# A two-helix minibinder against a Neisseria S24 family peptidase

Target, an S24 family peptidase from Neisseria (possibly a single domain): MKTGEIPPTFSDSLETARLDLYDVAASCGGGHINPDFPELLYSLEIPRPALKELLGTDNLHGVKLISPDGDSMEPTVPAKSVALIRTDVSDFAAGGVYLFTFQGYTYIKRLSRGKAGVIHVTSDNPIYGKSDFVIEPEEFDDLFIHGKFWKVLPLDFLDI

Starting binder, 65 residues: NKPLLTKKEYMKLFILYLYETRQNVRKSAHTGSSDKKKRYMKRAEELHQKIFDVHLDYLDSKARQ

Predicted starting complex, target first:
């Protein structure tokens, strides 16, 4: 078999975009003082027409696939779902669900602006409401935004 | 003739295969067993291929309409 043959599953005629999968659990779980960026686990090649059908765009600049751990953002991020984040967001500009590190701990939480310039950090799952907290402007140097949740693609059960 | 794959069915399968690829990659990363790591990663690669397979099936379905 000649080594120049195309892998059996990919056609050179298909345009693809790369979607990198990061392990947020490895980044979140540690109490790491050194904020390890999420570990790259795998790079998917995806047909660009499929991305246009699924997402309305094939532009994946700054877009990463992540593997969130836990249920603190249910129902917004269901346990059986695919979550895409935009990592070209470095500042909190608007309300939404963010991946961020604050004082050495990495979170996936809803951020919203409050009175006097504070940032409210909340879980969408009401079971976790007692873990909500506030970030004061004096603490913003401890806040590092890694990305903003862009699309959450829930699995539906198929009826046969 | 095999049944045509609708856009809704295609999207569901696409999301399923993407989800299952992620799950197997995650399992590979979280096991301490070298043999299990290899099996999970092989499965992830197979599921990644199914994304392309279902896309080609959908293109074929569209061409037959």
């Amino acid at each position: 078999m000649k080594t120049g043959e195309i892998p059996p599953t990919f056609s050179d005629s298909l345009e693809t975009a790369r979607l990198d999968l990061y392990d947020v659990a490895a980044s979140c779980g540690g109490g790491h003082i050194n904020p390890d960026f999420p570990e790259l686990l795998y790079s998917l090649e995806i047909p660009r027409p499929a991305l246009k059908e699924l997402l309305g765009t094939d532009n994946l600049h700054g877009v990463k696939l992540i593997s969130p751990d836990g249920d603190s953002m249910e129902p917004t991020v269901p346990a059986k779902s695919v979550a895409l984040i935009r990592t070209d967001v470095s500042d909190f500009a608007a309300g939404g669900v963010y991946l961020f590190t604050f004082q050495g701990y990495t979170y996936i939480k809803r951020l919203s602006r409050g009175k006097a310039g504070v940032i409210h950090v909340t879980s969408d799952n009401p079971i976790y409401g007692k873990s909500d907290f506030v970030i004061e402007p004096e603490e913003f140097d401890d806040l590092f935004i890694h990305g903003k949740f862009w699309k959450v693609l829930p699995l539906d059960f198929l009826d046969i | 003739n095999k049944p045509l794959l609708t856009k809704k069915e295609y999207m569901k399968l696409f999301i399923l295969y993407l989800y299952e690829t992620r799950q197997n990659v995650r399992k590979s990363a979280h096991t301490g067993s070298s043999d299990k790591k290899k099996r999970y990663m092989k499965r992830a690669e197979e599921l990644h291929q199914k994304i392309f397979d279902v896309h080609l099936d959908y293109l074929d379905s569209k061409a037959r309409q």

The site combined a strand surface, including target L21, Y42, L44, I46, L65 and V82, with a helical patch around target A50, E53 and L54. Binder helix 1 ran across both, while helix 2 followed the target from Y42 to A50.

All structures and binding outcomes here were predicted by computer, and none was measured. Each trial made two substitutions in the incumbent, the best binder so far.

## Charged and aromatic contacts

Trial 1 made R26Q/E45D. Binder R26 had a hydrogen bond to target S67 and a salt bridge to target D69, while binder E45 lay against target Y42. Relative to the incumbent, the pair was predicted to give an equivalent binder. Q26 kept the hydrogen bond without the salt bridge, and D45 formed a hydrogen bond to target Y42. The salt bridge apparently mattered little, as is common where water competes for the charges.

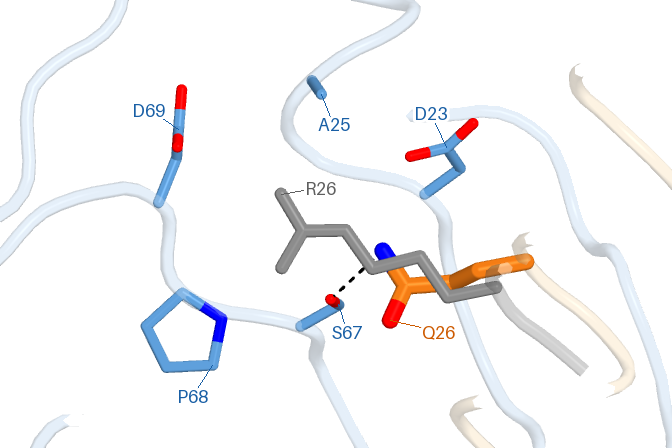
R26Q near target S67, P68 and D69, with the old side chain in gray, the new one in orange and target residues in blue. The close-ups each come from a single predicted structure, whose polar contacts are dashed; some don't hold up in repeat predictions, and the text doesn't count them.

Trial 2 made L13W/Y19F. Binder L13 only grazed target L158, whereas Y19 rested on target K80, S81, V82 and L155. The variant probably bound worse than the incumbent, according to the model. W13 found no lasting contact, and F19 retained only target K80 and V82. The tyrosine hydroxyl may have helped seat the ring, although the tryptophan could also have contributed to the loss.

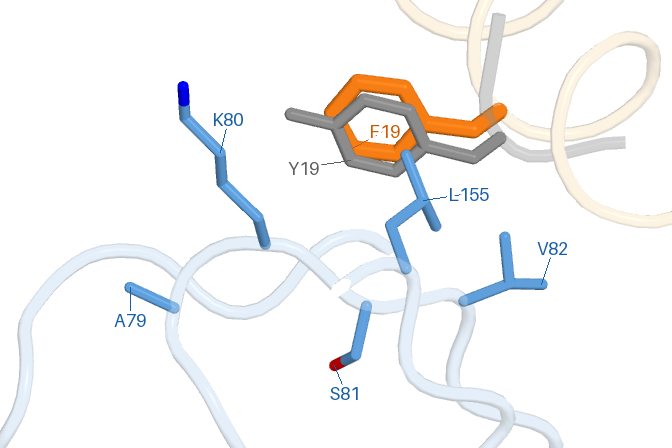
Y19F beside target K80, S81, V82 and L155.

Trial 3 made K7N/E45M, replacing the binder's salt bridge to target E53 and its glutamate against target Y42. Given these substitutions, the model expected greatly diminished binding. It could not place the binder reliably, so no new contacts could be read. Either change might have been responsible, and the cause remained unclear.

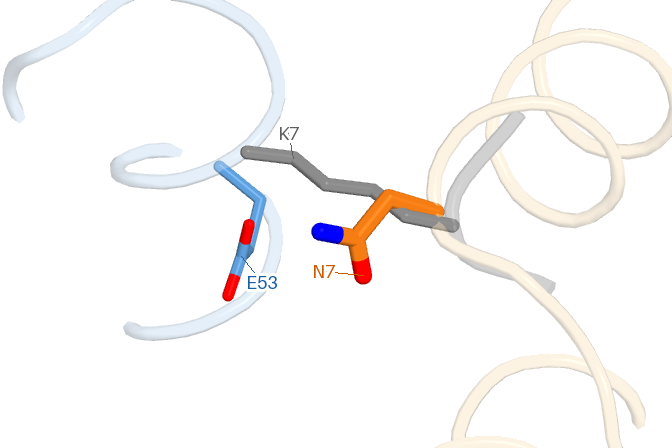
K7N near target E53, with the variant laid onto the earlier design's pose.

Trial 4 made F14Y/H55L. Binder F14 sat among target I46, A50 and L54, and H55 touched target P47, P49 and A50. The pair was predicted to make a much poorer binder. Y14 held only target L54, while L55 met target I46, P47 and A50. A hydroxyl is costly to bury among nonpolar groups and may have displaced the ring, but the effect of L55 could not be separated.

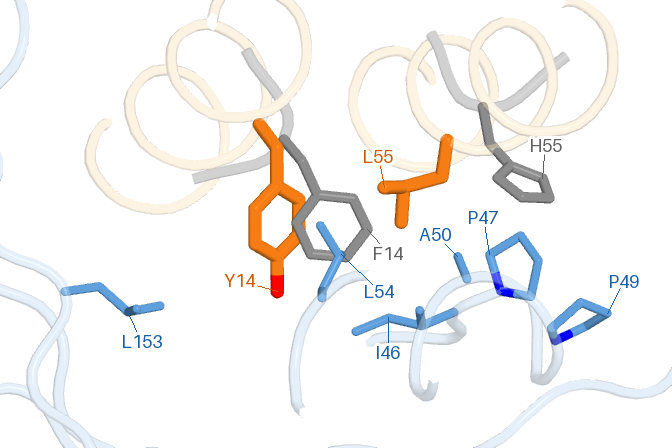
H55L and F14Y around target I46, P47, A50 and L54.

## Around target S67 and along helix 2

Trial 5 made R22N/Q49E. Binder R22 lay against target L21 and S67 and donated a hydrogen bond to the backbone of target S81; Q49 had no persistent partner. In the prediction, the variant probably bound about as well as the incumbent. N22 touched only target L21, and E49 remained free. The arginine's extra contacts seemed to bring little net benefit, perhaps because confining a long, charged side chain has its own cost.

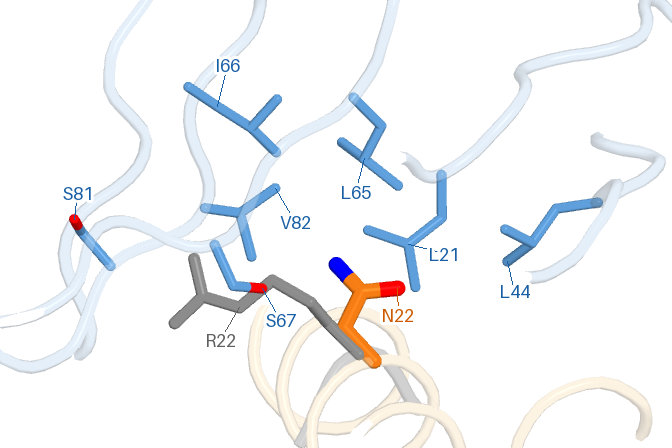
R22N among target L21, L65, S67 and S81.

Trial 6 made R26Q/Q49K, again replacing the binder arginine that engaged target S67 and D69, along with the unengaged glutamine. The model expected essentially unaltered binding. This time Q26 merely brushed target D23, L41 and S67, while K49 reached target P7. Even the hydrogen bond from position 26 appeared dispensable.

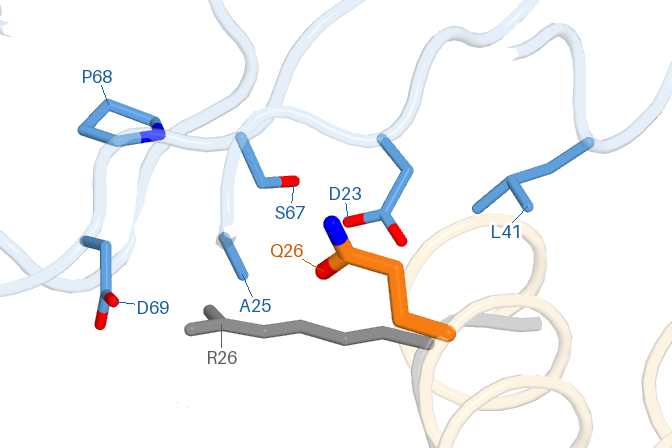
R26Q near target D23, L41, S67 and D69.

Trial 7 made L18W/F52L. Binder L18 nestled against target L44, L65 and V82, and F52 covered target F10, L14, T16, E45 and P47. The result was predicted to be a far poorer binder than the incumbent. W18 touched target L19, I46, V82, L84 and L153, whereas L52 kept only target P47. The tryptophan may have crowded the center of the interface despite reaching more residues, and the smaller L52 may have left too much surface uncovered.

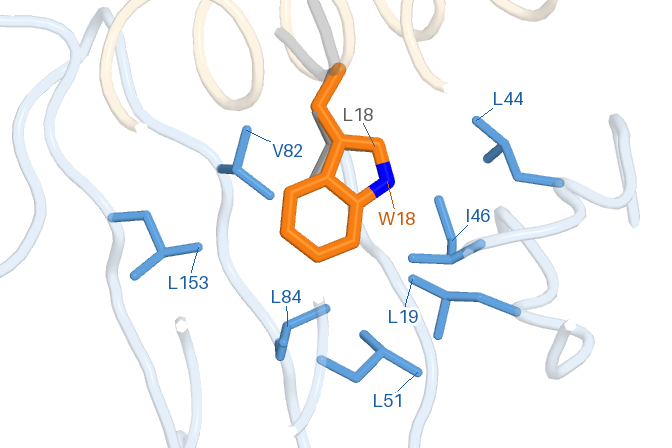
L18W among target L19, I46, V82, L84 and L153.

Trial 8 made Y10F/H55S. Binder Y10 scarcely reached target A50, and H55 lay over target P47, P49 and A50. Modelled binding was probably about the same as the incumbent's. F10 of the binder settled on target A50, while S55 kept only target P47. Either the histidine contributed little, or the new ring contact offset its loss.

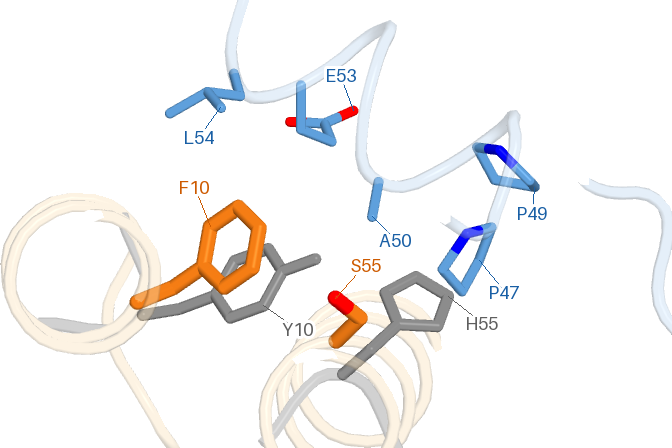
H55S and Y10F near target P47, P49, A50 and E53.

Trial 9 made R26L/H55S, exchanging the binder's partner for target S67 and D69 and its histidine over target P47, P49 and A50. Given this pair, the model expected little change in binding. L26 rested on target S67 and S55 on target P47. Binder Y58 gained a hydrogen bond to target E53, while K7 traded its salt bridge for a hydrogen bond to that residue's backbone. Neither R26 nor H55 seemed essential.

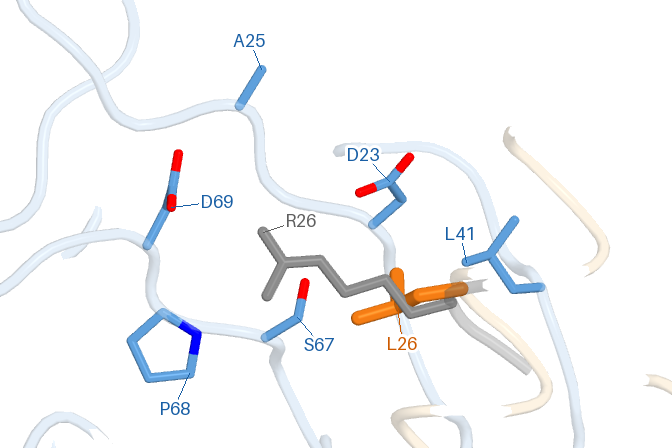
R26L near target S67, P68 and D69.

## The inner face of helix 1

Trial 10 made L18Q/Q49N. Binder L18 occupied the nonpolar patch of target L44, L65 and V82, while Q49 made no regular contact. The substitutions were predicted to make a much poorer binder. No dependable bound structure emerged. Since position 49 had accepted both glutamate and lysine, L18Q was the likelier cause: it would put an amide where there were few hydrogen-bonding partners.

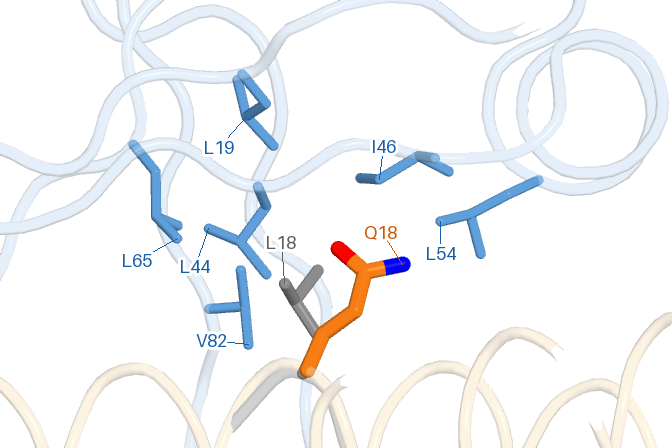
L18Q near target L44, L65 and V82, with the variant laid onto the earlier design's pose.

Trial 11 made V25F/H48L. Binder V25 fitted against target L21, L41 and Y42. Binder H48 touched target Y42, L44 and E45, with hydrogen bonds to Y42 and the E45 backbone. By the model's estimate, the variant probably bound far worse. Its placement was too uncertain to assign contacts. Leucine could not supply the histidine's hydrogen bonds, and phenylalanine may have overfilled the valine's space; either could account for the result.

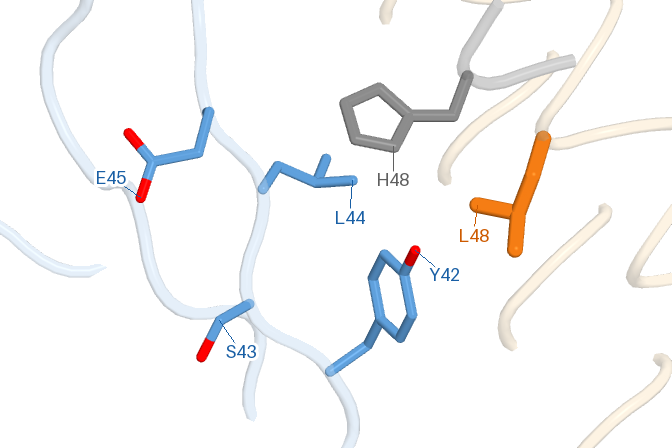
H48L beside target Y42, S43, L44 and E45.

Trial 12 made F14W/L16A. Binder F14 contacted target I46, A50 and L54, and L16 leaned on target L155. The model expected diminished binding. W14 met target I46, L51 and L54, A16 hardly reached target L155, and binder I15 lost target L54. As with Y14, a larger ring may have disturbed a space suited to phenylalanine, though neither ring was tested alone.

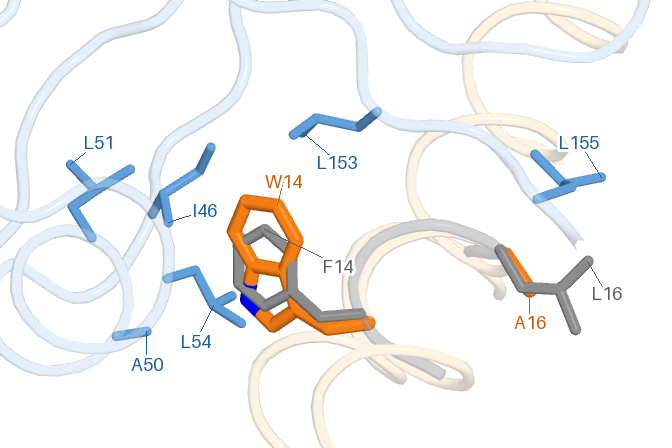
F14W and L16A near target I46, L51, L54 and L155.

Trial 13 made R22V/R26I. Binder R22 had engaged target L21, S67 and the S81 backbone, and R26 target S67 and D69. Relative to the incumbent, the pair was predicted to make a better binder. V22 tucked against target L21, L65 and V82, I26 only skimmed target L41 and S67, and binder Q23 gained a hydrogen bond to target S67. Valine plausibly suited this hydrophobic patch better than arginine or asparagine had, although the gain belonged to the pair. This variant became the incumbent.

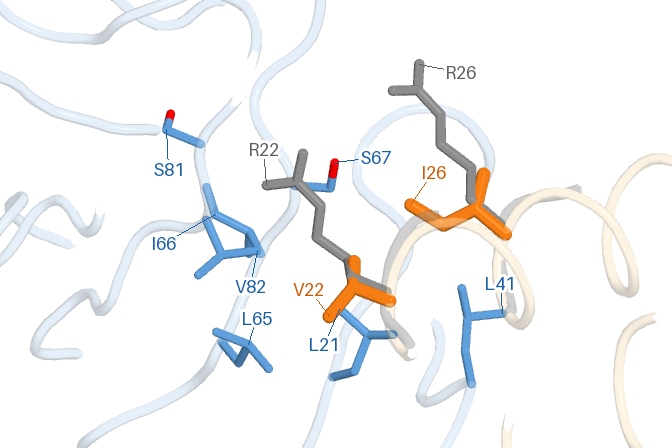
R22V and R26I near target L21, L65, S67 and V82.

## The flanks of the interface

Trial 14 made L16E/D53N. Binder L16 touched target L155, and D53 had no stable partner. The variant probably bound about as well as the new incumbent, the model suggested. E16 still lay against target L155, and N53 stayed unengaged. Position 16 was presumably exposed enough to keep a charge in water.

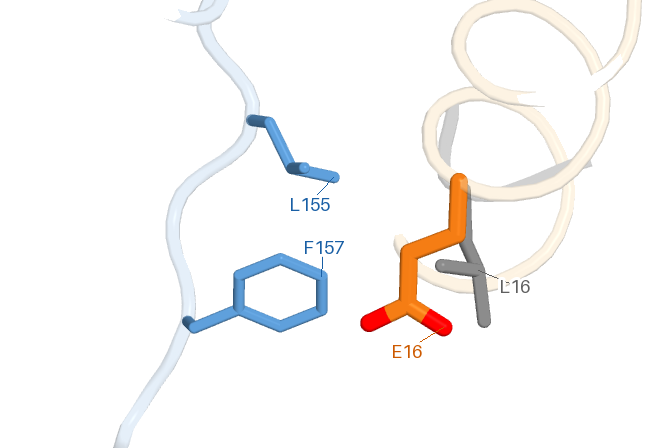
L16E near target L155 and F157.

Trial 15 made Y10W/H55S. Binder Y10 had only slight contact with target A50, while H55 covered target P47, P49 and A50. Given these substitutions, the model expected improved binding. W10 spread over target A50, E53 and L54, S55 kept target P47, and binder Y58 packed against target E53 and hydrogen-bonded to it. H55S had appeared in two neutral pairs, so the broad tryptophan ring was the likelier source of the gain, though those pairs lacked V22 and I26. Both substitutions were carried forward.

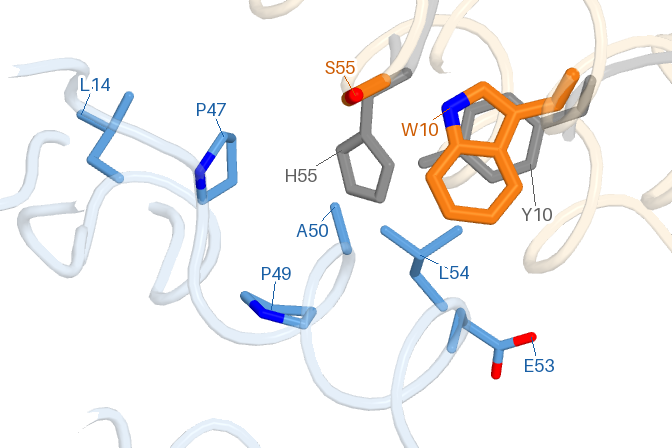
H55S and Y10W around target P47, A50, E53 and L54.

Trial 16 made L16G/F52Y. In the incumbent, binder L16 touched target L155, and F52 touched target T16 and P47. The pair was predicted to give an equivalent binder. G16 almost lost contact, while Y52 lay on target F10 and P47 and hydrogen-bonded to the backbone of target S11. The hydroxyl was probably tolerated because it found a partner. The tolerance of glycine also pointed to F14W, rather than L16A, as the problem in trial 12.

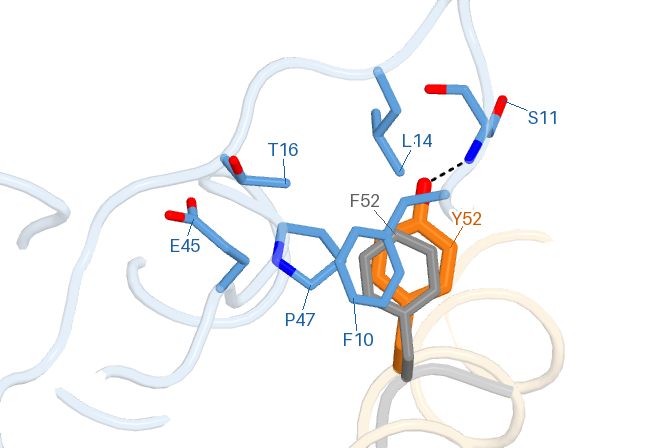
F52Y near target F10, S11, T16 and P47.

Trial 17 made K7Y/K12R. Binder K7 formed a salt bridge with target E53 and a hydrogen bond to its backbone, while K12 just reached target L158. Predicted binding was probably the same as the incumbent's. Y7 preserved the backbone hydrogen bond, and R12 made no lasting contact. The charge at position 7 thus seemed optional here, so its removal was a doubtful explanation for trial 3.

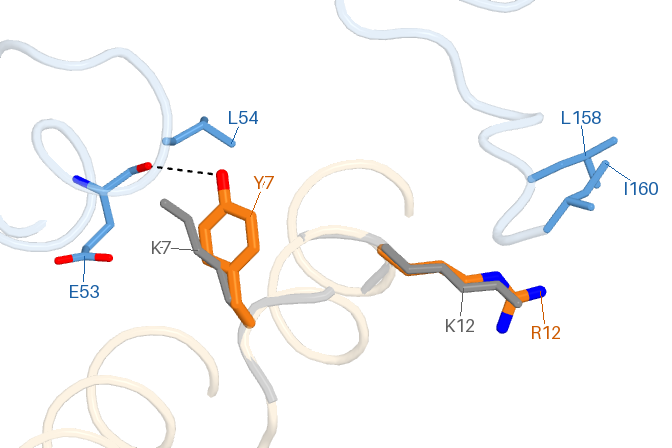
K12R and K7Y near target E53, L54 and L158.

## The whole interface

The best design came from trial 15 and carried Y10W/R22V/R26I/H55S. It was predicted to bind far better than the starting binder, and the model was confident in its interface.

Final binder: NKPLLTKKEWMKLFILYLYETVQNVIKSAHTGSSDKKKRYMKRAEELHQKIFDVSLDYLDSKARQ

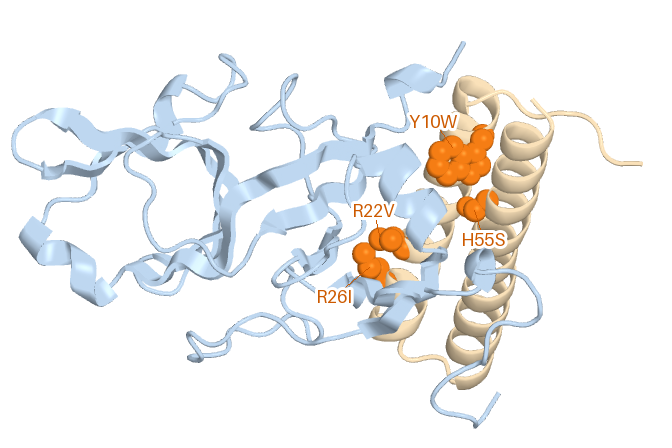
The final complex, with the target in pale blue, the binder in pale orange and side chains that differ from the start as orange spheres.

The predictions favored a well-fitted nonpolar face on binder helix 1: a broad aromatic at 10 over target A50, E53 and L54, phenylalanine at 14 against target I46 and L54, and compact aliphatic side chains at 18, 22 and 25 on the target's strands. They also favored keeping binder Y19 beside target K80 and L155, the hydrogen bonds from binder H48 to target Y42 and E45, and an aromatic at 52 over target P47. Binder positions 16, 26 and 49 accepted varied chemistry, serine sufficed at 55, and the salt bridges from 7 and 26 appeared optional.

Because substitutions came in pairs, these assignments remained inferences. On that evidence, the predictions argued against larger side chains at binder 14, 18 and 25, new polar groups at 14 and 18, and the pairs K7N/E45M and L13W/Y19F. Added bulk looked most useful at the edge of the site, where there was uncovered target surface to reach.